# Fitting a two-helix minibinder to a Bacillaceae glutaredoxin

How do you cover a greasy patch without stranding the polar groups around it? On this glutaredoxin family protein from Bacillaceae, prolines, a phenylalanine and aliphatic side chains lie beside serines, glutamates and a lysine, which need water or a suitable partner.

Target sequence: MKEQSIIVYSQPGCPPCSFVKELLSSQSLSFIEKDIKKDPAARKELIEKYKAMSTPVVLIGDQVLYSSDIGKLLEVIESSKKKDTY

Starting 66-residue minibinder: SRHQLRQLARLLKRAIRLATRMLRSKQARLAAAGGRSPRLKREIRDLKRFIRQLKMAHRMIMRKLN

Co-folded model of the target and the binder:
């Protein structure tokens, strides 16, 4: 089980952000949270690299998932667990 | 597995319930402000969209369980 980092760009007072973090925790998936209100470099990455206008943004494997697609996030998580073969 | 789908369905239902409570609270705060809060209006709109997405995902999971 190597190199599957999950990064969540979030901010305070963001119900979709809270849901994503809770979903990942419920699936026993660890993640790195980047709070764009506390971390100017994270905010810059979100705007400039990922071209995002809102949080959350989830990096999982080679995919970038935006706040507008809960269904896709669920699919990626399910696929990640099935492909967690060696 | 069907166990994992049931767990996801329960998580989605709980998230819908909690988000709906937050929506009701924000709507009450907007009404108390006389409808004059662009920030609350935007938050309500975004939360409604989020709840719709949760409900759609929950329906998808329930179809897989049938």
């Amino acid at each position: 089980m190597k190199e599957q980092s999950i990064i969540v760009y979030s901010q305070p007072g963001c119900p979709p952000c809270s849901f994503v973090k809770e979903l990942l925790s419920s699936q026993s998936l660890s993640f790195i949270e980047k709070d764009i209100k506390k971390d100017p470099a994270a905010r810059k990455e979100l705007i400039e690299k990922y071209k995002a206008m809102s949080t959350p943004v989830v990096l999982i494997g080679d995919q970038v998932l935006y706040s507008s697609d809960i269904g896709k996030l669920l699919e990626v998580i399910e696929s990640s667990k099935k492909k967690d073969t060696y | 597995s069907r166990h994992q789908l049931r767990q996801l369905a329960r998580l989605l239902k709980r998230a819908i319930r909690l988000a709906t409570r937050m929506l009701r609270s924000k709507q009450a705060r907007l009404a108390a402000a006389g409808g004059r809060s662009p920030r609350l209006k935007r938050e309500i709109r975004d939360l409604k969209r989020f709840i719709r997405q949760l409900k759609m995902a929950h329906r998808m999971i329930m179809r897989k369980l049938n």

All structures and outcomes here are computed, not measured, and reflect how a prediction rates each interface. Each variant is built on and compared with the current lead, initially the starting design. Replacements always belong to the binder.

## L5Y + L54H

L5 in helix 1 has no steady target contact, while L54 in helix 2 touches target F19 and I70. What do tyrosine and histidine do here?

Result: The variant ranks worse and cannot be placed confidently. Polar histidine may suit that greasy spot poorly.

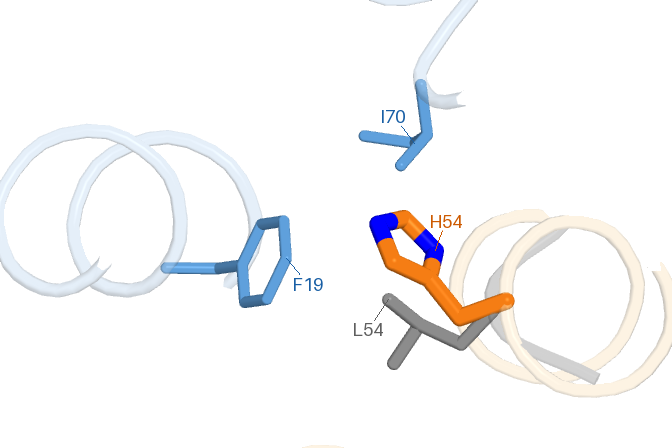
L54H overlaid on the starting pose near target F19 and I70, with the old side chain gray, the new one orange and target residues blue. In every panel, a dashed line is a polar contact in that particular model; a bond that most other predictions lack is treated as absent in the text.

## Q4W + L11W

Q4 grazes target K81, and L11 rests against target F19, E22 and L23. How do two tryptophans fare?

Result: The calculation disfavors them and gives no reliable pose. Crowding is possible, but there are no contacts to judge by.

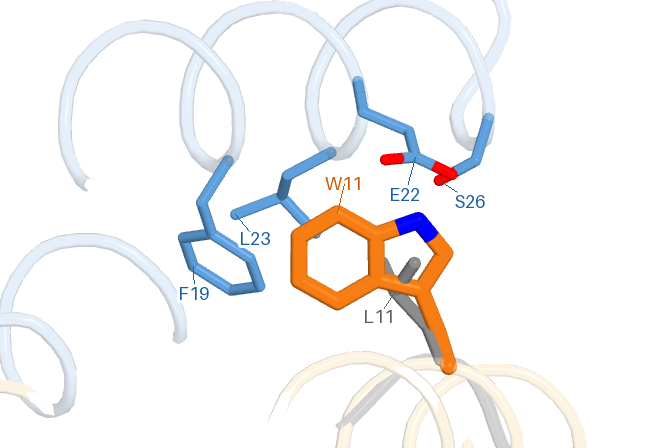
L11W overlaid on the starting pose beside target F19, E22, L23 and S26.

## F50M + Q53H

F50 covers target P15, P16, F19 and I70, while Q53 hydrogen-bonds to the backbone of target S68. What happens with methionine and histidine?

Result: The pair ranks worse, and its placement is uncertain. Losing either the broad ring or the hydrogen bond could be responsible.

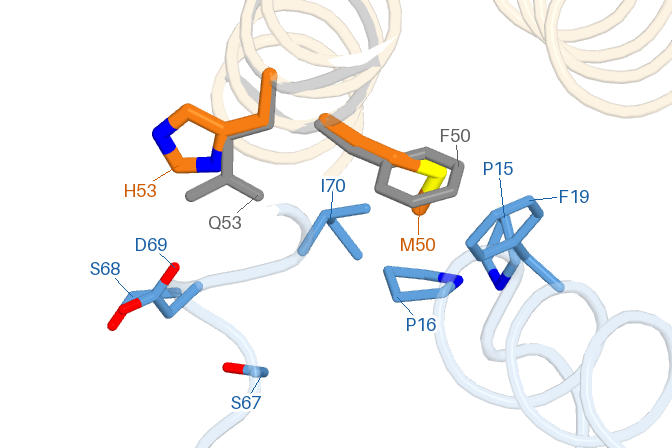
F50M + Q53H overlaid on the starting pose near target P15, P16, F19, S68 and I70.

## Q4D + A19W

Q4 only brushes target K81, and binder A19 has no steady partner. What do aspartate and tryptophan change?

Result: The modelled interface improves greatly, making this the current lead. W19 reaches target P15 and S18, while binder M22 eases off that proline. D4 makes no steady contact, so the new ring seems the likelier contributor, although neither replacement is tested alone.

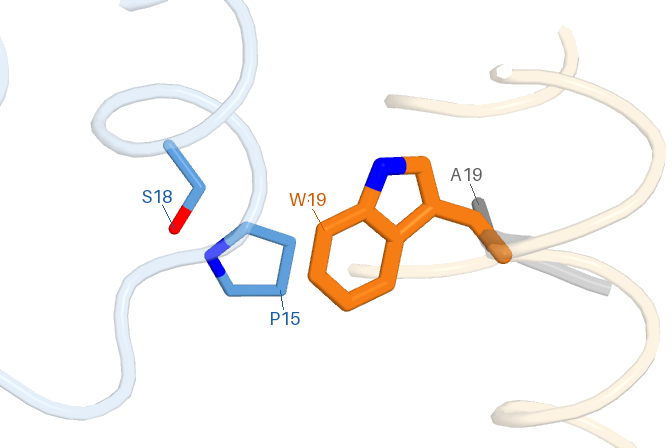
A19W beside target P15 and S18.

## L8I + L18R

In helix 1, L8 touches target L74, while L18 has no consistent contact. How do isoleucine and arginine compare?

Result: This variant ranks better and becomes the current lead. I8 keeps target L74 and adds L23 and Q27, binder D4 forms a salt bridge with target K81, and L11 leaves target F19. Isoleucine's branching may fit better, though R18 could contribute without any steady contact.

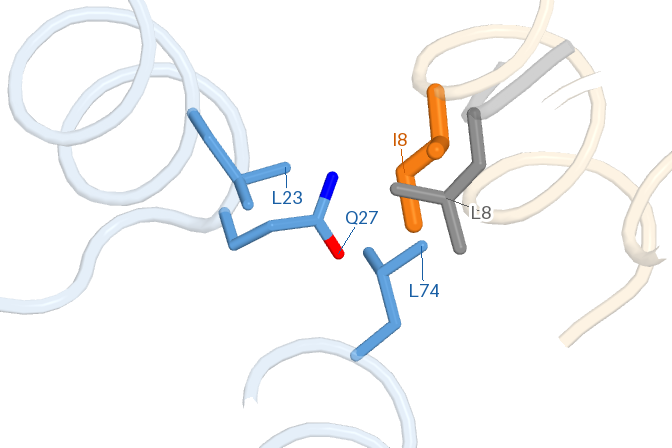
L8I among target L23, Q27 and L74.

## R14P + A15T

R14 skims target E22, and A15 sits against target F19. What follows from proline and threonine?

Result: The modelled interface deteriorates sharply. T15 still meets target F19, but P14 has no steady partner, and binder I61 and K64 lose target L74 and E78. Proline lacks the backbone NH used in helical hydrogen bonds, so it may distort helix 1.

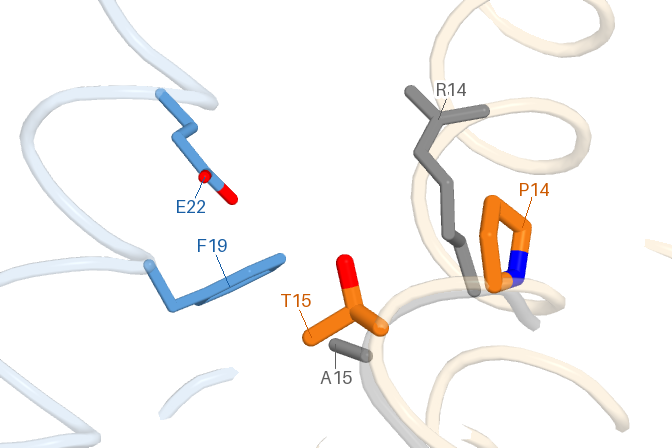
R14P + A15T near target F19 and E22.

## A15I + A57E

A15 lies against target F19, while A57 in helix 2 just reaches target I70 and L74. How do larger side chains fare?

Result: They rank worse. I15 adds target E22, and E57 presses on target I70 and L74 and hydrogen-bonds to the G71 backbone. However, binder I8, I61 and K64 lose contacts, suggesting that the bulk shifts the helices.

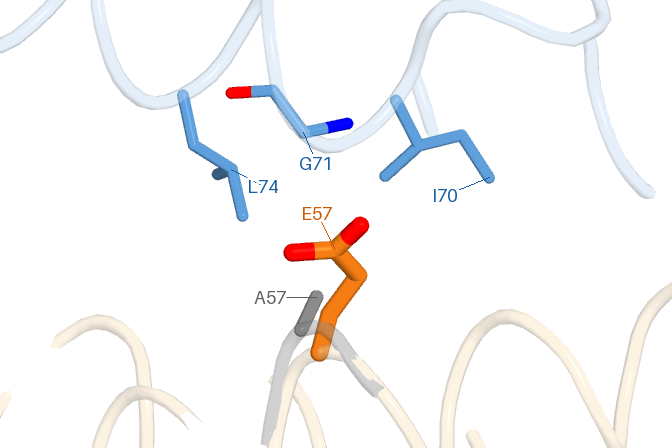
A57E beside target I70, G71 and L74.

## L11F + R14E

L11 now leans on target E22, which R14 only grazes. What happens with phenylalanine and glutamate?

Result: The calculation strongly disfavors the pair. F11 spreads over target F19, E22, L23 and S26, but binder I8 loses target L23 and Q27. The ring may displace I8, and E14, with no steady partner, may repel target E22.

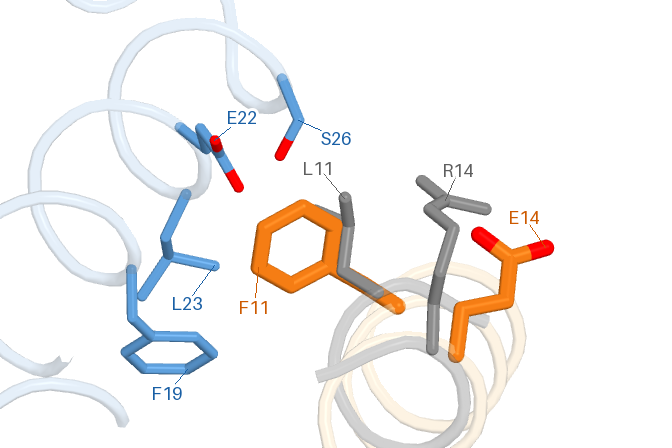
L11F + R14E near target F19, E22, L23 and S26.

## M22V + K64N

M22 lightly touches target P15, and K64 forms a salt bridge with target E78. What do valine and asparagine change?

Result: The ranking hardly moves, and the current lead stays. Neither new residue holds a contact, while binder Q7 gains a hydrogen bond to the backbone of target S26. The salt bridge may be worth little, or its loss may be offset.

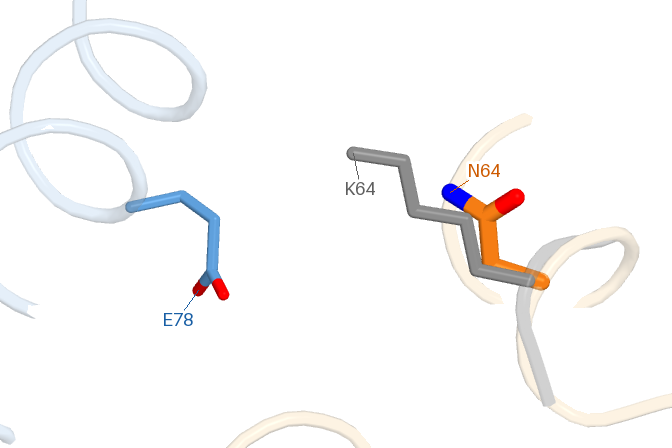
K64N beside target E78.

## L11A + A57L

L11 contacts target E22, while A57 brushes target I70 and L74. What if the two swap side chains?

Result: The swap ranks far worse. A11 scarcely reaches target F19, L57 meets target I70, G71 and L74, and binder I61 loses L74. Moving bulk between the helices may tilt the binder.

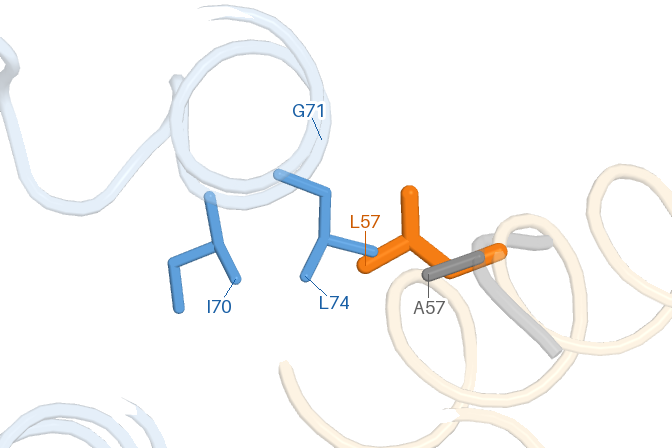
A57L against target I70, G71 and L74.

## W19Y + I61V

W19 covers target P15, and I61 touches target L74. How do smaller relatives compare?

Result: They rank about the same, so the current lead is kept. Y19 retains target P15, V61 only grazes target L74, and L11 regains target F19. Either aromatic ring seems able to cover the proline.

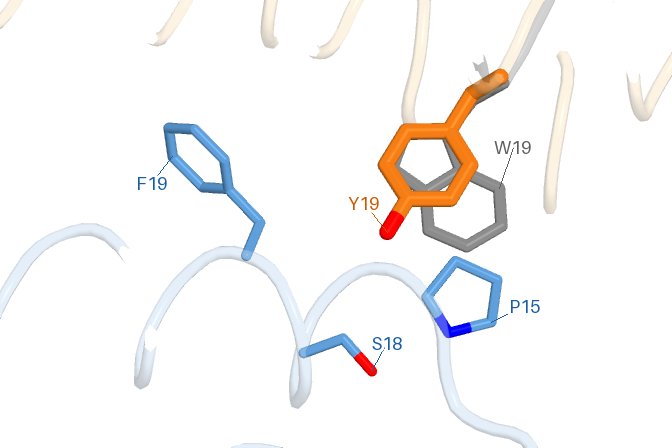
W19Y near target P15, S18 and F19.

## I8A + Q53F

I8 spans target L23, Q27 and L74, while Q53 now only skims target S68 and I70. What do alanine and phenylalanine do?

Result: The modelled interface deteriorates greatly. A8 keeps only target L74. F53 meets target I70 and G71, while binder F50 loses I70 and K64 loses its salt bridge. Both a gap at position 8 and competition between the rings are plausible.

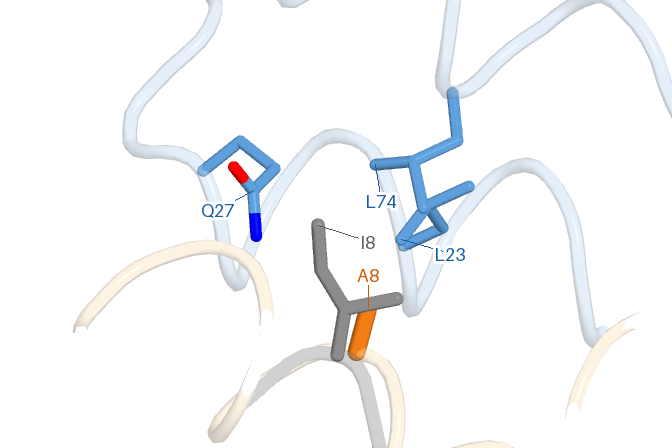
I8A among target L23, Q27 and L74.

## I8V + L54K

I8 touches target L23, Q27 and L74, and L54 rests on target F19 and I70. How do valine and lysine fare?

Result: This combination is strongly disfavored. V8 reaches only target L74. K54 keeps target F19 and hydrogen-bonds to the S68 backbone, but binder A15 and F50 lose F19. Shorter reach and a charge amid nonpolar residues may both cost.

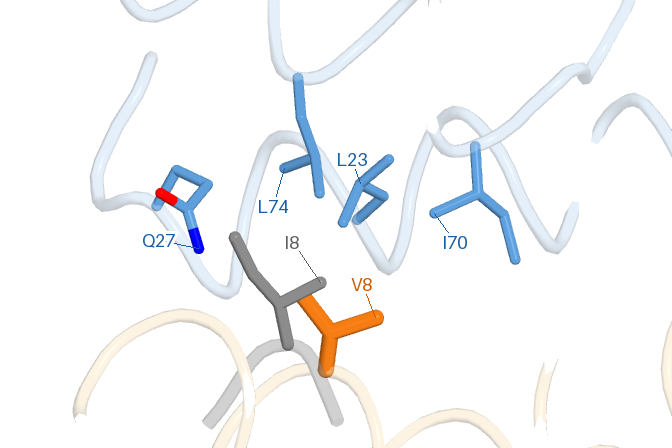
I8V near target L23, Q27, I70 and L74.

## M22I + F50Y

M22 grazes target P15, while F50 lies across target P15, P16, F19 and I70. What follows from isoleucine and tyrosine?

Result: The variant ranks far worse. I22 has no steady contact, and Y50 keeps only target P16 and I70. The added hydroxyl may be hard to bury, pushing the ring aside.

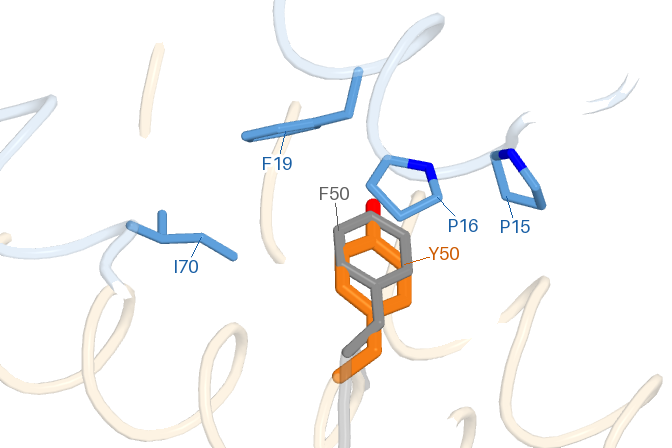
F50Y beside target P15, P16, F19 and I70.

## I8M + L47Y

I8 sits among target L23, Q27 and L74, and L47 in helix 2 touches target P15. What happens with methionine and tyrosine?

Result: The calculation disfavors them heavily. M8 trades target L23 for I77, Y47 keeps target P15, and binder M60 gains target G71 and E75. These contacts do not readily explain the drop.

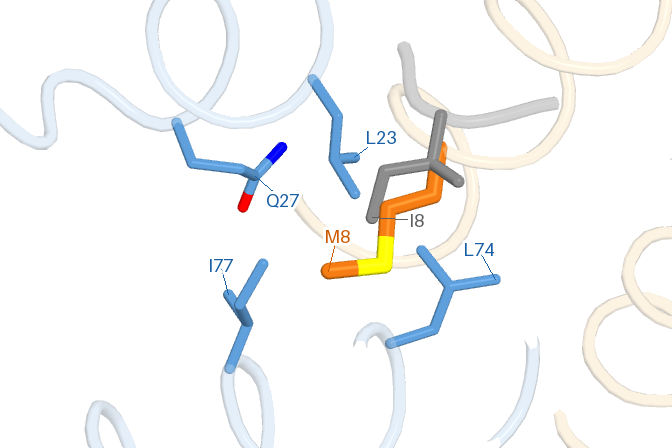
I8M among target L23, Q27, L74 and I77.

## L12N + L54F

Both leucines touch target F19, and L54 also meets target I70. How do asparagine and phenylalanine compare?

Result: They rank far worse. N12 only brushes target F19 and L74. F54 adds target G71, and binder W19 and M22 gain contacts, but F50 loses target P15 and F19. The larger ring may dislodge F50, while asparagine offers little nonpolar cover.

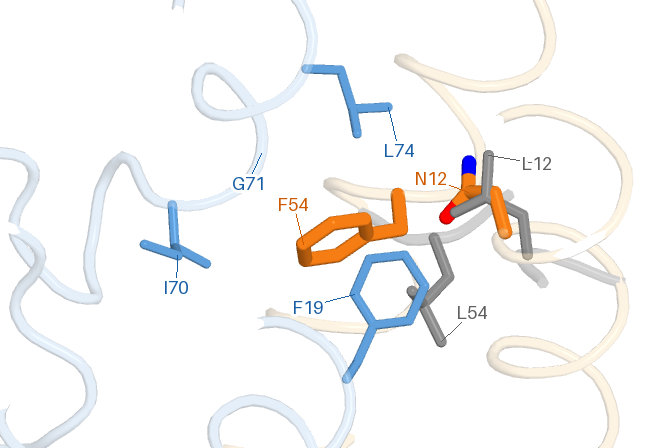
L12N + L54F near target F19, I70, G71 and L74.

## L11I + L47H

L11 rests on target E22, and L47 on target P15. What do isoleucine and histidine change?

Result: The modelled interface deteriorates steeply. I11 adds target F19, but H47 has no steady contact and F50 loses target P15, although binder W19 and M22 gain proline contacts. Helix 2 may be slipping off that proline.

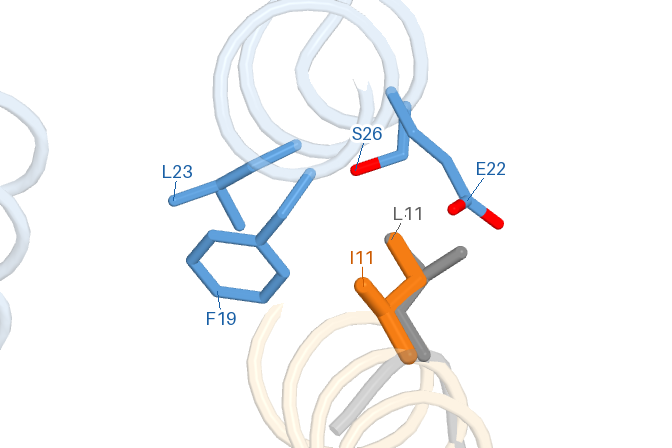
L11I beside target F19, E22, L23 and S26.

## What this target wants from a binder

The best design carries Q4D + L8I + L18R + A19W. It ranks far better than the start and has a confidently predicted interface.

Final sequence: SRHDLRQIARLLKRAIRRWTRMLRSKQARLAAAGGRSPRLKREIRDLKRFIRQLKMAHRMIMRKLN

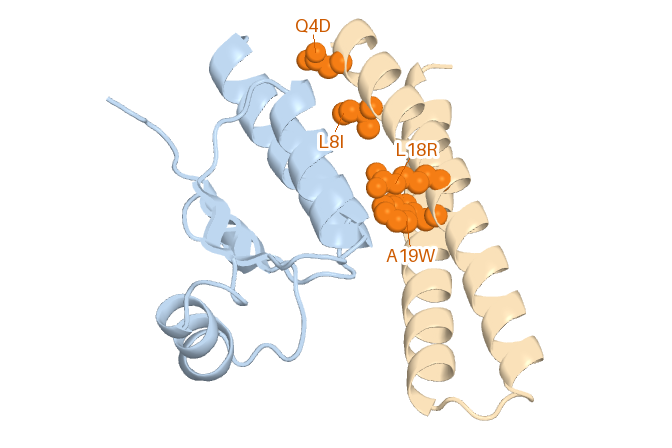
The final complex, with the target pale blue, the binder pale orange and side chains that differ from the start as orange spheres.

The predictions favor close nonpolar cover of target F19 and I70 by binder L12, A15, F50 and L54. Over target P15, they favor L47 and an aromatic residue at binder position 19, either tryptophan or tyrosine. Isoleucine looks best at position 8, linking target L23, Q27 and L74, with binder M60 and I61 also touching that last leucine. Every variant that replaces binder L11 ranks lower. At the edge, binder D4 and K64 pair with target K81 and E78, though the latter bridge appears dispensable.

Because the replacements come in pairs, these preferences remain inferences. The calculations argue against polar groups in the greasy center, proline within helix 1, a shorter side chain at position 8 and extra bulk at positions 15 and 57. They also often disfavor variants that gain a contact in one place while loosening a neighbor's fit.